The target is an exosortase system-associated protein of the TIGR04073 family, from Methylococcaceae. Its modelled binding site consists of a largely hydrophobic helical surface, bordered by polar side chains and an adjoining loop.

Target sequence: MKQFRTLTLATAFALMTLASGAQADSAQKFGRGLAGMTCGVLELPGNIVKETRAKGPIGIPVGLALGVGMIVTRELVGVYEFLTAPFPVPPGFRPILSPEYPWDYFK

The binder is a nanobody, with this starting sequence: DVQLVESGGGLVQPGGSLRLSCAASESISIFDPFAWYRQGPGEQRELVAVIAGDFFKYYADSVKGRFTISRDNAKNMVYLLMSNLRPEDTAVYYCNRYDGDPWGQGTQVTVSS

Predicted structure:
């Protein structure tokens, strides 16, 4: 019984020490990386929408070209952010891409 | 936020060349996508070129084959080499992260006889 109480208190203490602001930023970077890896294909329709809003129908081929390149970019950034989530690289856990999440193109 | 300052603009004759520079205020990631935009008199700002990593470059059809975007991550610099300039390239040129905010002051490029 005392061993379980001690383990519970140690677990609670470890969880409390992990609640620092650096861990909150790390968790956000982790989720951002996962979103990029799982939803990176949205860069294609997202860039088409963006360019069509800016230029009308002639933006469709422009958005297609940008979207293909940005799918690759989003997937690579997603892997990078996911794997390096515990570390502040770039400094301050700065998002690398804009929009920060692939679905934000459609807002 | 990464602050970006454009420079290198000026007056050049048609057919001339000019290299624009863009200085970042802090270290840039090799994955950071950067873009050059331009806005002519009475026109909306338009995308000119994009660079992402060392694997993706995009150029607007109006500048393909004449402009080259590049980056030097050691110096935190992004460049736009403009060749065979035409009067229609006259504009204020802006450097920014692709789809980023805020915008800098830009650098004026004027192509005139």
């Amino acid at each position: 019984m005392k061993q379980f109480r001690t383990l519970t208190l140690a677990t609670a203490f470890a969880l409390m020490t992990l609640a620092s602001g650096a861990q909150a930023d790390s968790a956000q970077k982790f989720g951002r990386g996962l979103a990029g890896m799982t939803c990176g294909v949205l860069e294609l329709p997202g860039n088409i929408v963006k360019e069509t809003r800016a230029k009308g129908p002639i933006g469709i081929p422009v958005g297609l070209a940008l979207g293909v390149g940005m799918i690759v970019t989003r997937e690579l950034v997603g892997v990078y952010e996911f794997l390096t989530a515990p570390f502040p690289v770039p400094p301050g856990f700065r998002p690398i891409l804009s929009p920060e999440y692939p679905w934000d193109y459609f807002k | 936020d990464v602050q970006l300052v454009e420079s290198g603009g000026g007056l050049v004759q048609p057919g001339g060349s000019l290299r624009l520079s863009c200085a970042a205020s802090e270290s840039i990631s090799i994955f950071d996508p950067f873009a050059w935009y331009r806005q002519g008199p009475g026109e909306q700002r338009e995308l000119v070129a994009v660079i992402a990593g060392d694997f993706f470059k995009y150029y607007a059809d109006s500048v393909k084959g004449r402009f080259t975007i590049s980056r030097d991550n050691a110096k935190n610099m992004v460049y736009l080499l403009m060749s065979n300039l035409r009067p229609e390239d006259t504009a204020v040129y802006y450097c920014n992260r692709y789809d980023g905010d805020p915008w800098g002051q830009g650098t004026q490029v004027t192509v005139s006889s």

Every structure and binding effect described here is predicted by computation, not measured. Each candidate is made from the incumbent, the best design so far, and compared with it.

The first candidate carries I28M in CDR1 and G100K in CDR3, two of the binder's recognition loops. Neither original residue is in steady contact with the target. The candidate ranks far lower than the starting design and yields no reliable binding pose. Lost contacts do not explain this, although a change in loop shape might.

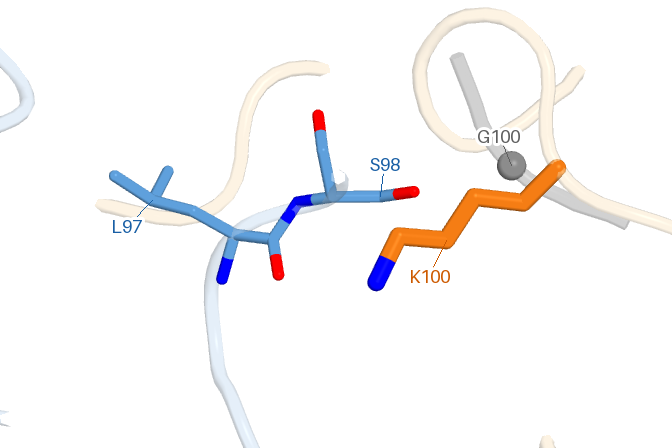
G100K is overlaid on the incumbent's pose near target Leu97 and Ser98, with the old side chain gray, the new one orange and target residues blue. In every panel, a dashed line is a polar contact in that particular model; the text goes by what most predictions agree on, which may be fewer bonds.

D54L replaces a CDR2 aspartate that has no lasting contact with the target. This mutation is predicted to destabilize the complex severely, leaving the binder's placement uncertain. Asp54 may support the CDR2 turn or favor exposure to water, but the contacts offer no explanation.

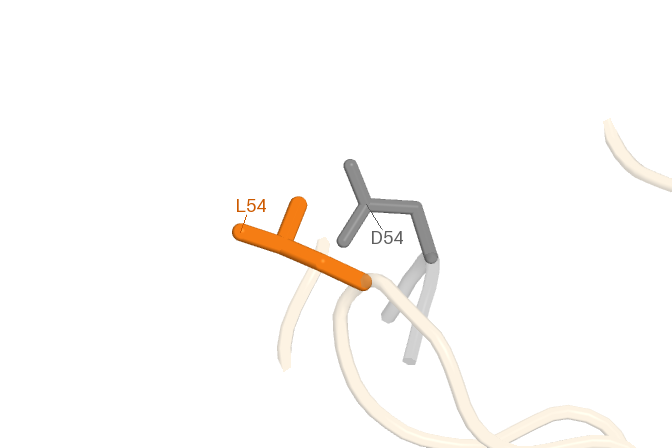
D54L is shown on the incumbent's pose, with no target residue near enough to draw.

S27D and F56L alter Ser27 in CDR1, which grazes target Arg94, and Phe56 in CDR2, which rests against target Leu66 and Gly69. The pair ranks much lower, with no dependable pose. Leucine may cover the helix near Gly69 less well than a flat ring does, though the two effects cannot be separated.

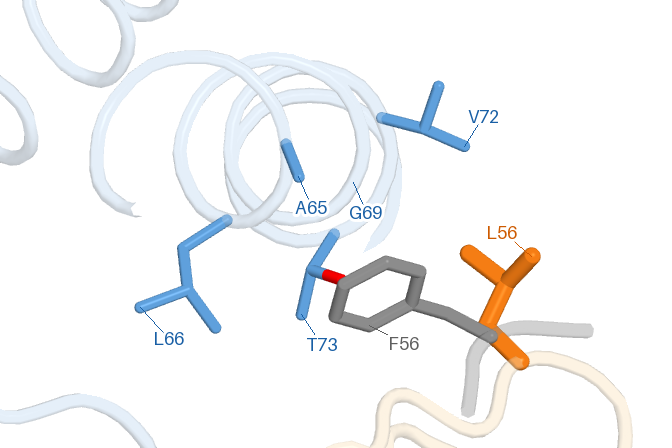
F56L is overlaid on the incumbent's pose beside target Ala65, Leu66 and Gly69.

The next candidate combines F31L, D32T and F56I. In CDR1, Phe31 lies against target Leu76, Val77 and Tyr80, and Asp32 forms a salt bridge with target Arg94; Phe56 covers target Leu66 and Gly69. A large destabilization is predicted, and the interface is no longer well defined. Removing two aromatic rings and a charge pair together plausibly costs too much.

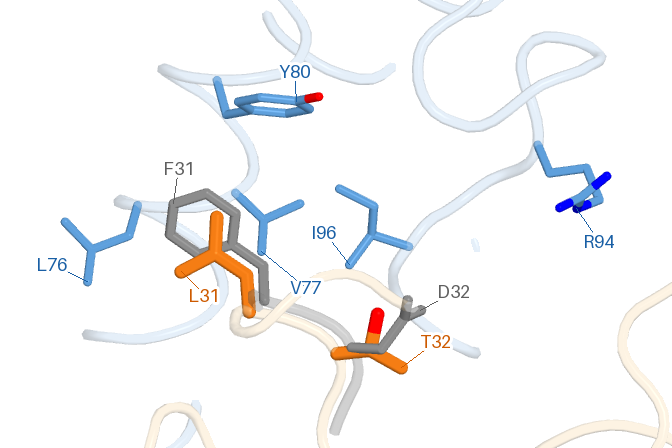
F31L and D32T appear with target Leu76, Val77, Tyr80, Arg94 and Ile96.

A52T, Y58I and Y98F span CDR2 and CDR3. Ala52 just reaches target Thr73, and Tyr58 contacts target Ala65 and Leu66. Tyr98 hydrogen-bonds to target Asn47 and Lys50 while leaning on Leu66 and Met70. This combination ranks far below the incumbent and cannot be placed reliably. The missing hydroxyl at 98 or the branched side chains in CDR2 could be responsible.

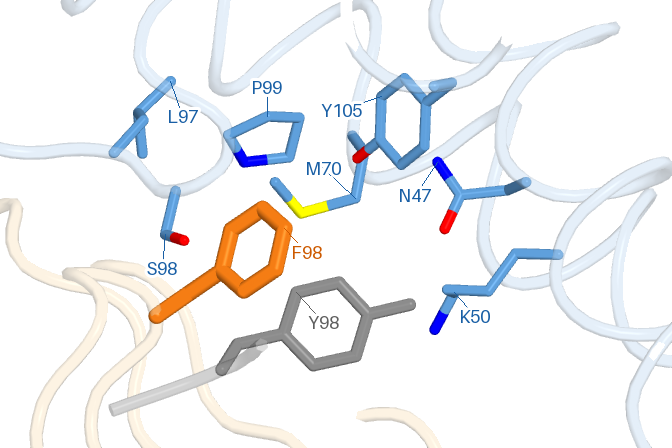
Y98F is set on the incumbent's pose near target Asn47, Lys50 and Met70.

D99Q changes a CDR3 aspartate that sits against target Lys50 and Ser98, forming a salt bridge with the former and a hydrogen bond from its own backbone to the latter. The candidate ranks higher and becomes the incumbent. Gln99 stays against both residues and hydrogen-bonds to the target's Ser98 backbone and Tyr105. The longer amide, able to donate as well as accept hydrogen bonds, probably suits this polar edge well enough to offset the lost salt bridge.

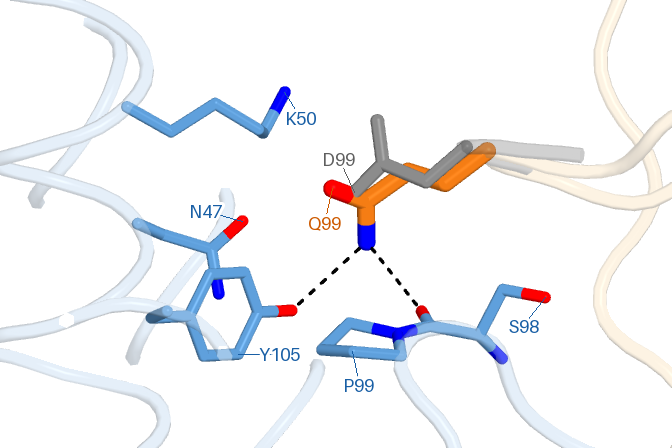
D99Q is shown among target Lys50, Ser98 and Tyr105.

F31L is now paired with Q99D, replacing the ring on target Leu76, Val77 and Tyr80 and the glutamine bonded to target Ser98 and Tyr105. The result ranks far lower and lacks a trustworthy pose. This sequence is the starting design with only F31L added, and its deficit exceeds the earlier gain from D99Q, which suggests that leucine is a poor substitute for Phe31.

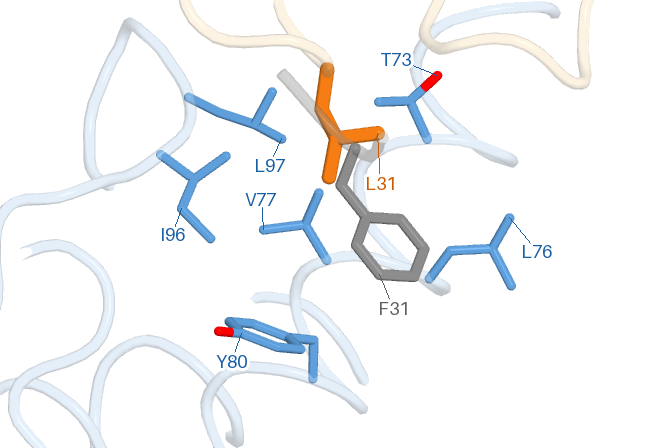
F31L faces target Leu76, Val77, Tyr80 and Ile96.

F31Y adds a hydroxyl to that same ring, while Y98R replaces the tyrosine first seen against target Asn47, Lys50, Leu66 and Met70. Together they are predicted to destabilize the complex greatly, and no clear pose emerges. Both bring polar groups toward hydrophobic surfaces, so either might pay a penalty for burial.

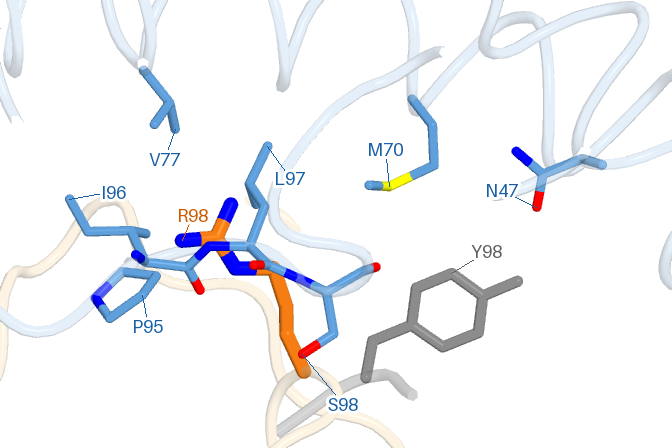
Y98R is overlaid on the incumbent's pose near target Asn47, Met70 and Leu97.

F31V, F55Q and Q99G affect all three loops. Phe31 contacts the patch around target Val77, Phe55 lies on target Val72, Thr73 and Leu76, and Gln99 bonds to target Ser98 and Tyr105. The candidate ranks much lower, without a settled pose. The likely cause is the combined loss of aromatic packing and side-chain hydrogen bonds.

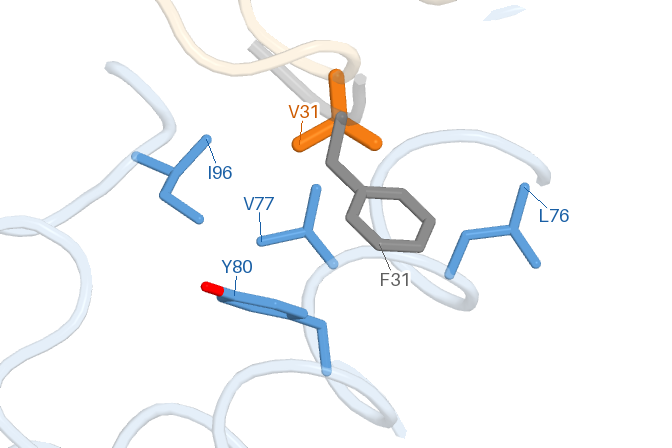
F31V appears beside target Leu76, Val77, Tyr80 and Ile96.

Q99Y alone exchanges the glutamine that bonds to the target's Ser98 backbone and Tyr105. It ranks lower than the incumbent. Tyr99 presses against target Lys50, Ser98, Pro99 and Tyr105, and its backbone bonds to Ser98. Elsewhere, binder Ser29, Val50 and Tyr58 gain contact with target Ile96, Leu66 and Val62, respectively. The extra packing apparently fails to repay the loss of glutamine's hydrogen bonds.

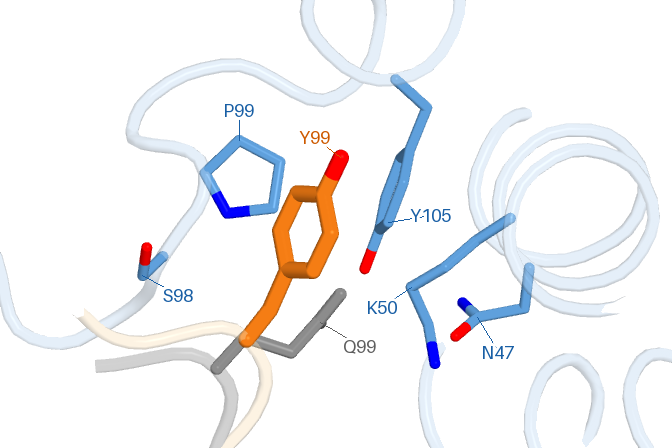
Q99Y is shown with target Lys50, Ser98, Pro99 and Tyr105.

D32P, F55W and Y58T replace the salt-bridge partner of target Arg94, the ring on target Val72, Thr73 and Leu76, and the ring on target Ala65 and Leu66. Strong destabilization is predicted, with no credible pose. Proline removes a charge and constrains CDR1, tryptophan adds bulk and threonine offers less surface; any of these may contribute.

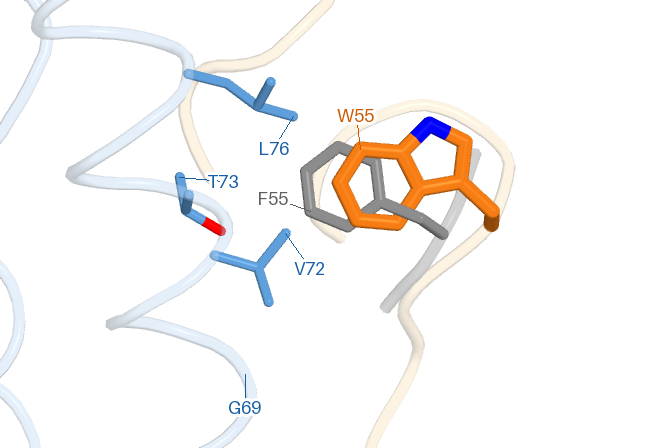
F55W is placed on the incumbent's pose by target Gly69, Val72, Thr73 and Leu76.

F31I and Y98A substitute the aromatic residues that meet target Leu76, Val77 and Tyr80 on one side and Leu66 and Met70 on the other. This candidate ranks far lower, and its position on the target is unresolved. The smaller side chains probably leave hydrophobic surface poorly covered.

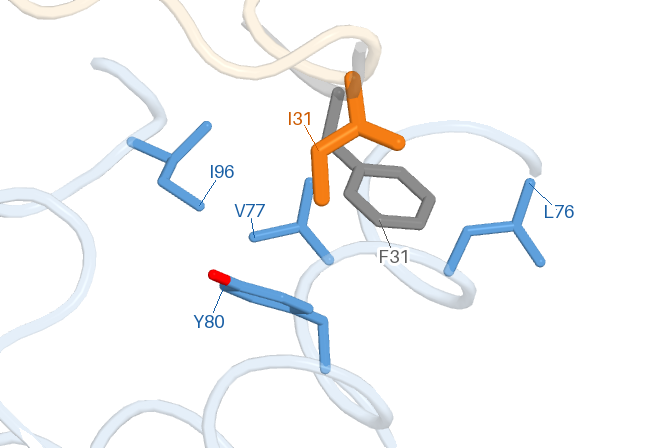
F31I is drawn on the incumbent's pose with target Leu76, Val77, Tyr80 and Ile96.

Within CDR1, F31V and P33Y change the phenylalanine on the target's Val77 patch and the proline against target Leu97. The pair is predicted to destabilize the complex sharply and gives no reliable pose. A ring at 33 apparently cannot stand in for the one at 31, and losing proline may also reshape the loop.

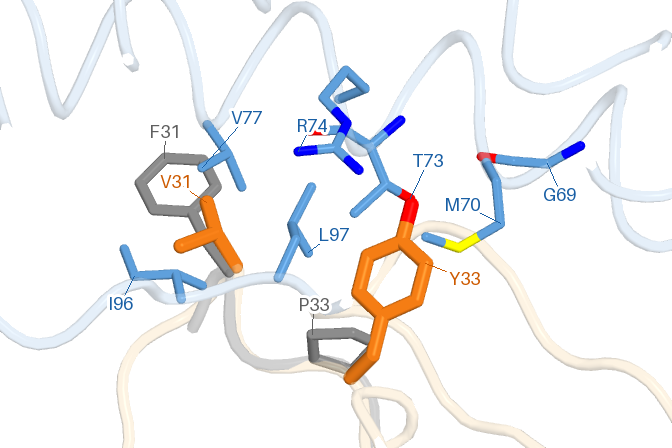
F31V and P33Y are overlaid on the incumbent's pose near target Met70, Thr73, Val77 and Leu97.

S29Y, F31K and R97K come next. Ser29 brushes target Ile96, Phe31 occupies its hydrophobic patch, and Arg97 in CDR3 bonds to the target's Ile96 backbone while lying near the like-charged Arg94. The candidate ranks far lower, with no convincing pose. Burying a lysine at 31 is a plausible cause, although it is not tested alone.

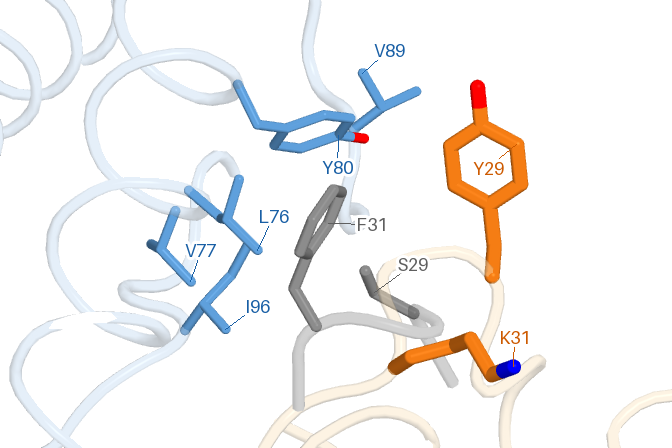
F31K and S29Y are set on the incumbent's pose near target Leu76, Tyr80, Val89 and Ile96.

S27Y enlarges the CDR1 serine that grazes target Arg94. The ranking is essentially unchanged, and the incumbent stays. Tyr27 likewise makes only marginal contact with Arg94, while binder Gln99 gains packing against target Tyr105. Position 27 seems peripheral enough to accept a ring without benefiting from it.

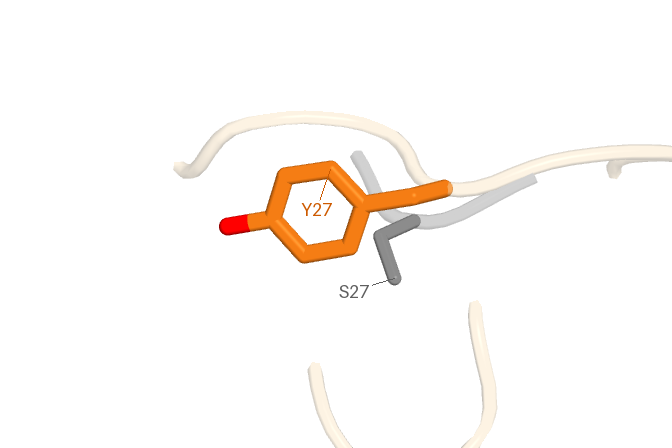
S27Y is shown with no target residue within drawing distance.

E26Q, F56Y and G100N alter a CDR1 glutamate salt-bridged to target Arg94, the CDR2 ring on target Leu66 and Gly69, and a CDR3 glycine that now skims target Ser98. The set is predicted to stabilize the complex, and all three mutations are carried forward. Tyr56 remains over Gly69 and adds a hydrogen bond to the target's Ala65 backbone. Gln26 only brushes target Pro91 and Arg94, and Asn100 stays marginal at Ser98. Binder Gln99 gains hydrogen bonds to target Lys50 and Ser98 and packing against Tyr105. The new bonds may outweigh the lost salt bridge, but no single mutation can be credited.

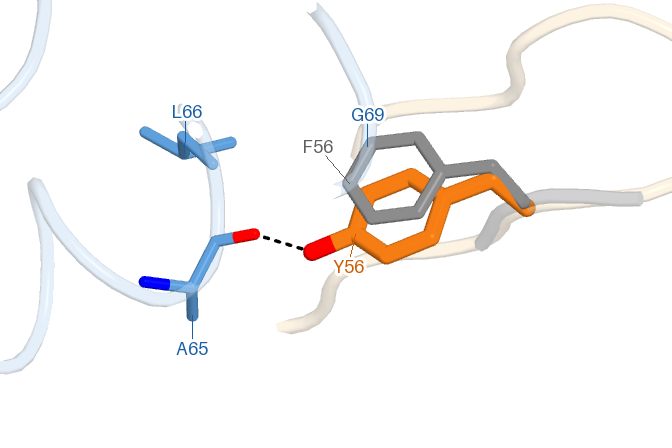
F56Y appears beside target Ala65, Leu66 and Gly69.

F34L and A52L replace a CDR1 phenylalanine with no steady target contact and the CDR2 alanine that just reaches target Thr73. This candidate ranks higher, and both mutations are kept. Leu52 settles against target Gly69 and Met70, whereas Leu34 still has no steady contact. Binder Arg97 loses a hydrogen bond to the target's Pro95 backbone. Leu52 probably fills spare hydrophobic space, although an indirect contribution from Leu34 remains possible.

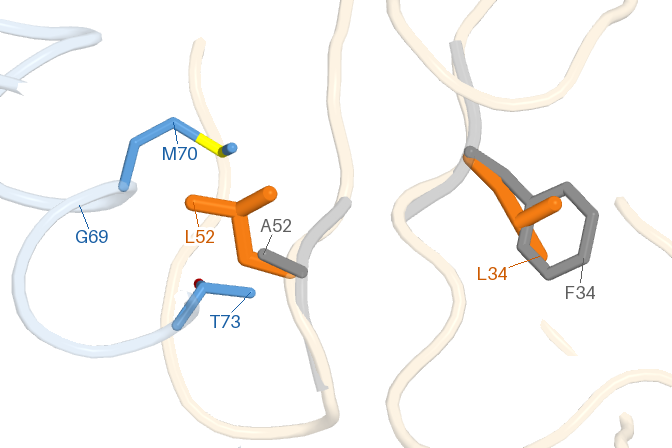
A52L and F34L are shown with target Gly69, Met70 and Thr73.

This incumbent is the best design overall, carrying E26Q, F34L, A52L, F56Y, D99Q and G100N. It ranks far higher than the starting design, and its interface is predicted with confidence.

Final sequence: DVQLVESGGGLVQPGGSLRLSCAASQSISIFDPLAWYRQGPGEQRELVAVILGDFYKYYADSVKGRFTISRDNAKNMVYLLMSNLRPEDTAVYYCNRYQNDPWGQGTQVTVSS

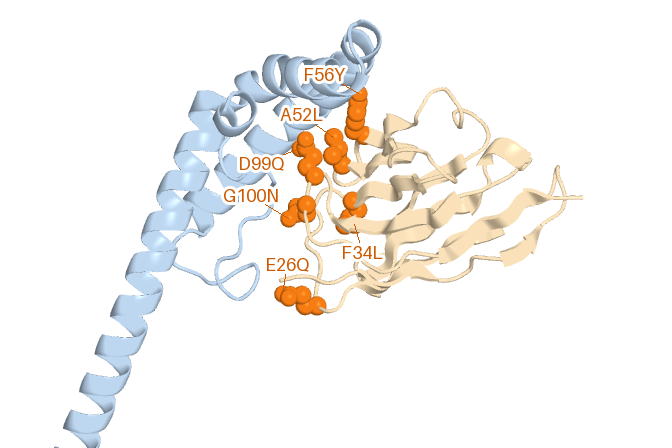
The final complex shows the target in pale blue, the binder in pale orange and the side chains that differ from the start as orange spheres.

Against this target, the predictions favor broad hydrophobic coverage of the helical surface. Binder Phe31 covers target Leu76, Val77, Tyr80 and Ile96, Phe55 meets Val72 and Leu76, and Leu52 lies on Gly69 and Met70. Binder Tyr58 and Tyr98 join framework Leu47 and Val50 around target Leu66, while Pro33 rests on target Leu97. Around this core, the favored design uses specific polar partners: Asp32 for target Arg94, Tyr56 and Arg97 for the target backbone, and glutamine at 99, in preference to aspartate or tyrosine, for target Lys50, Ser98 and Tyr105.

The predictions disfavor replacing Phe31 and shrinking or charging the other interface aromatics, although that evidence comes from combined mutations. They also caution against treating a residue without target contacts as free to change, since leucine in place of binder Asp54 is enough to lower the ranking sharply.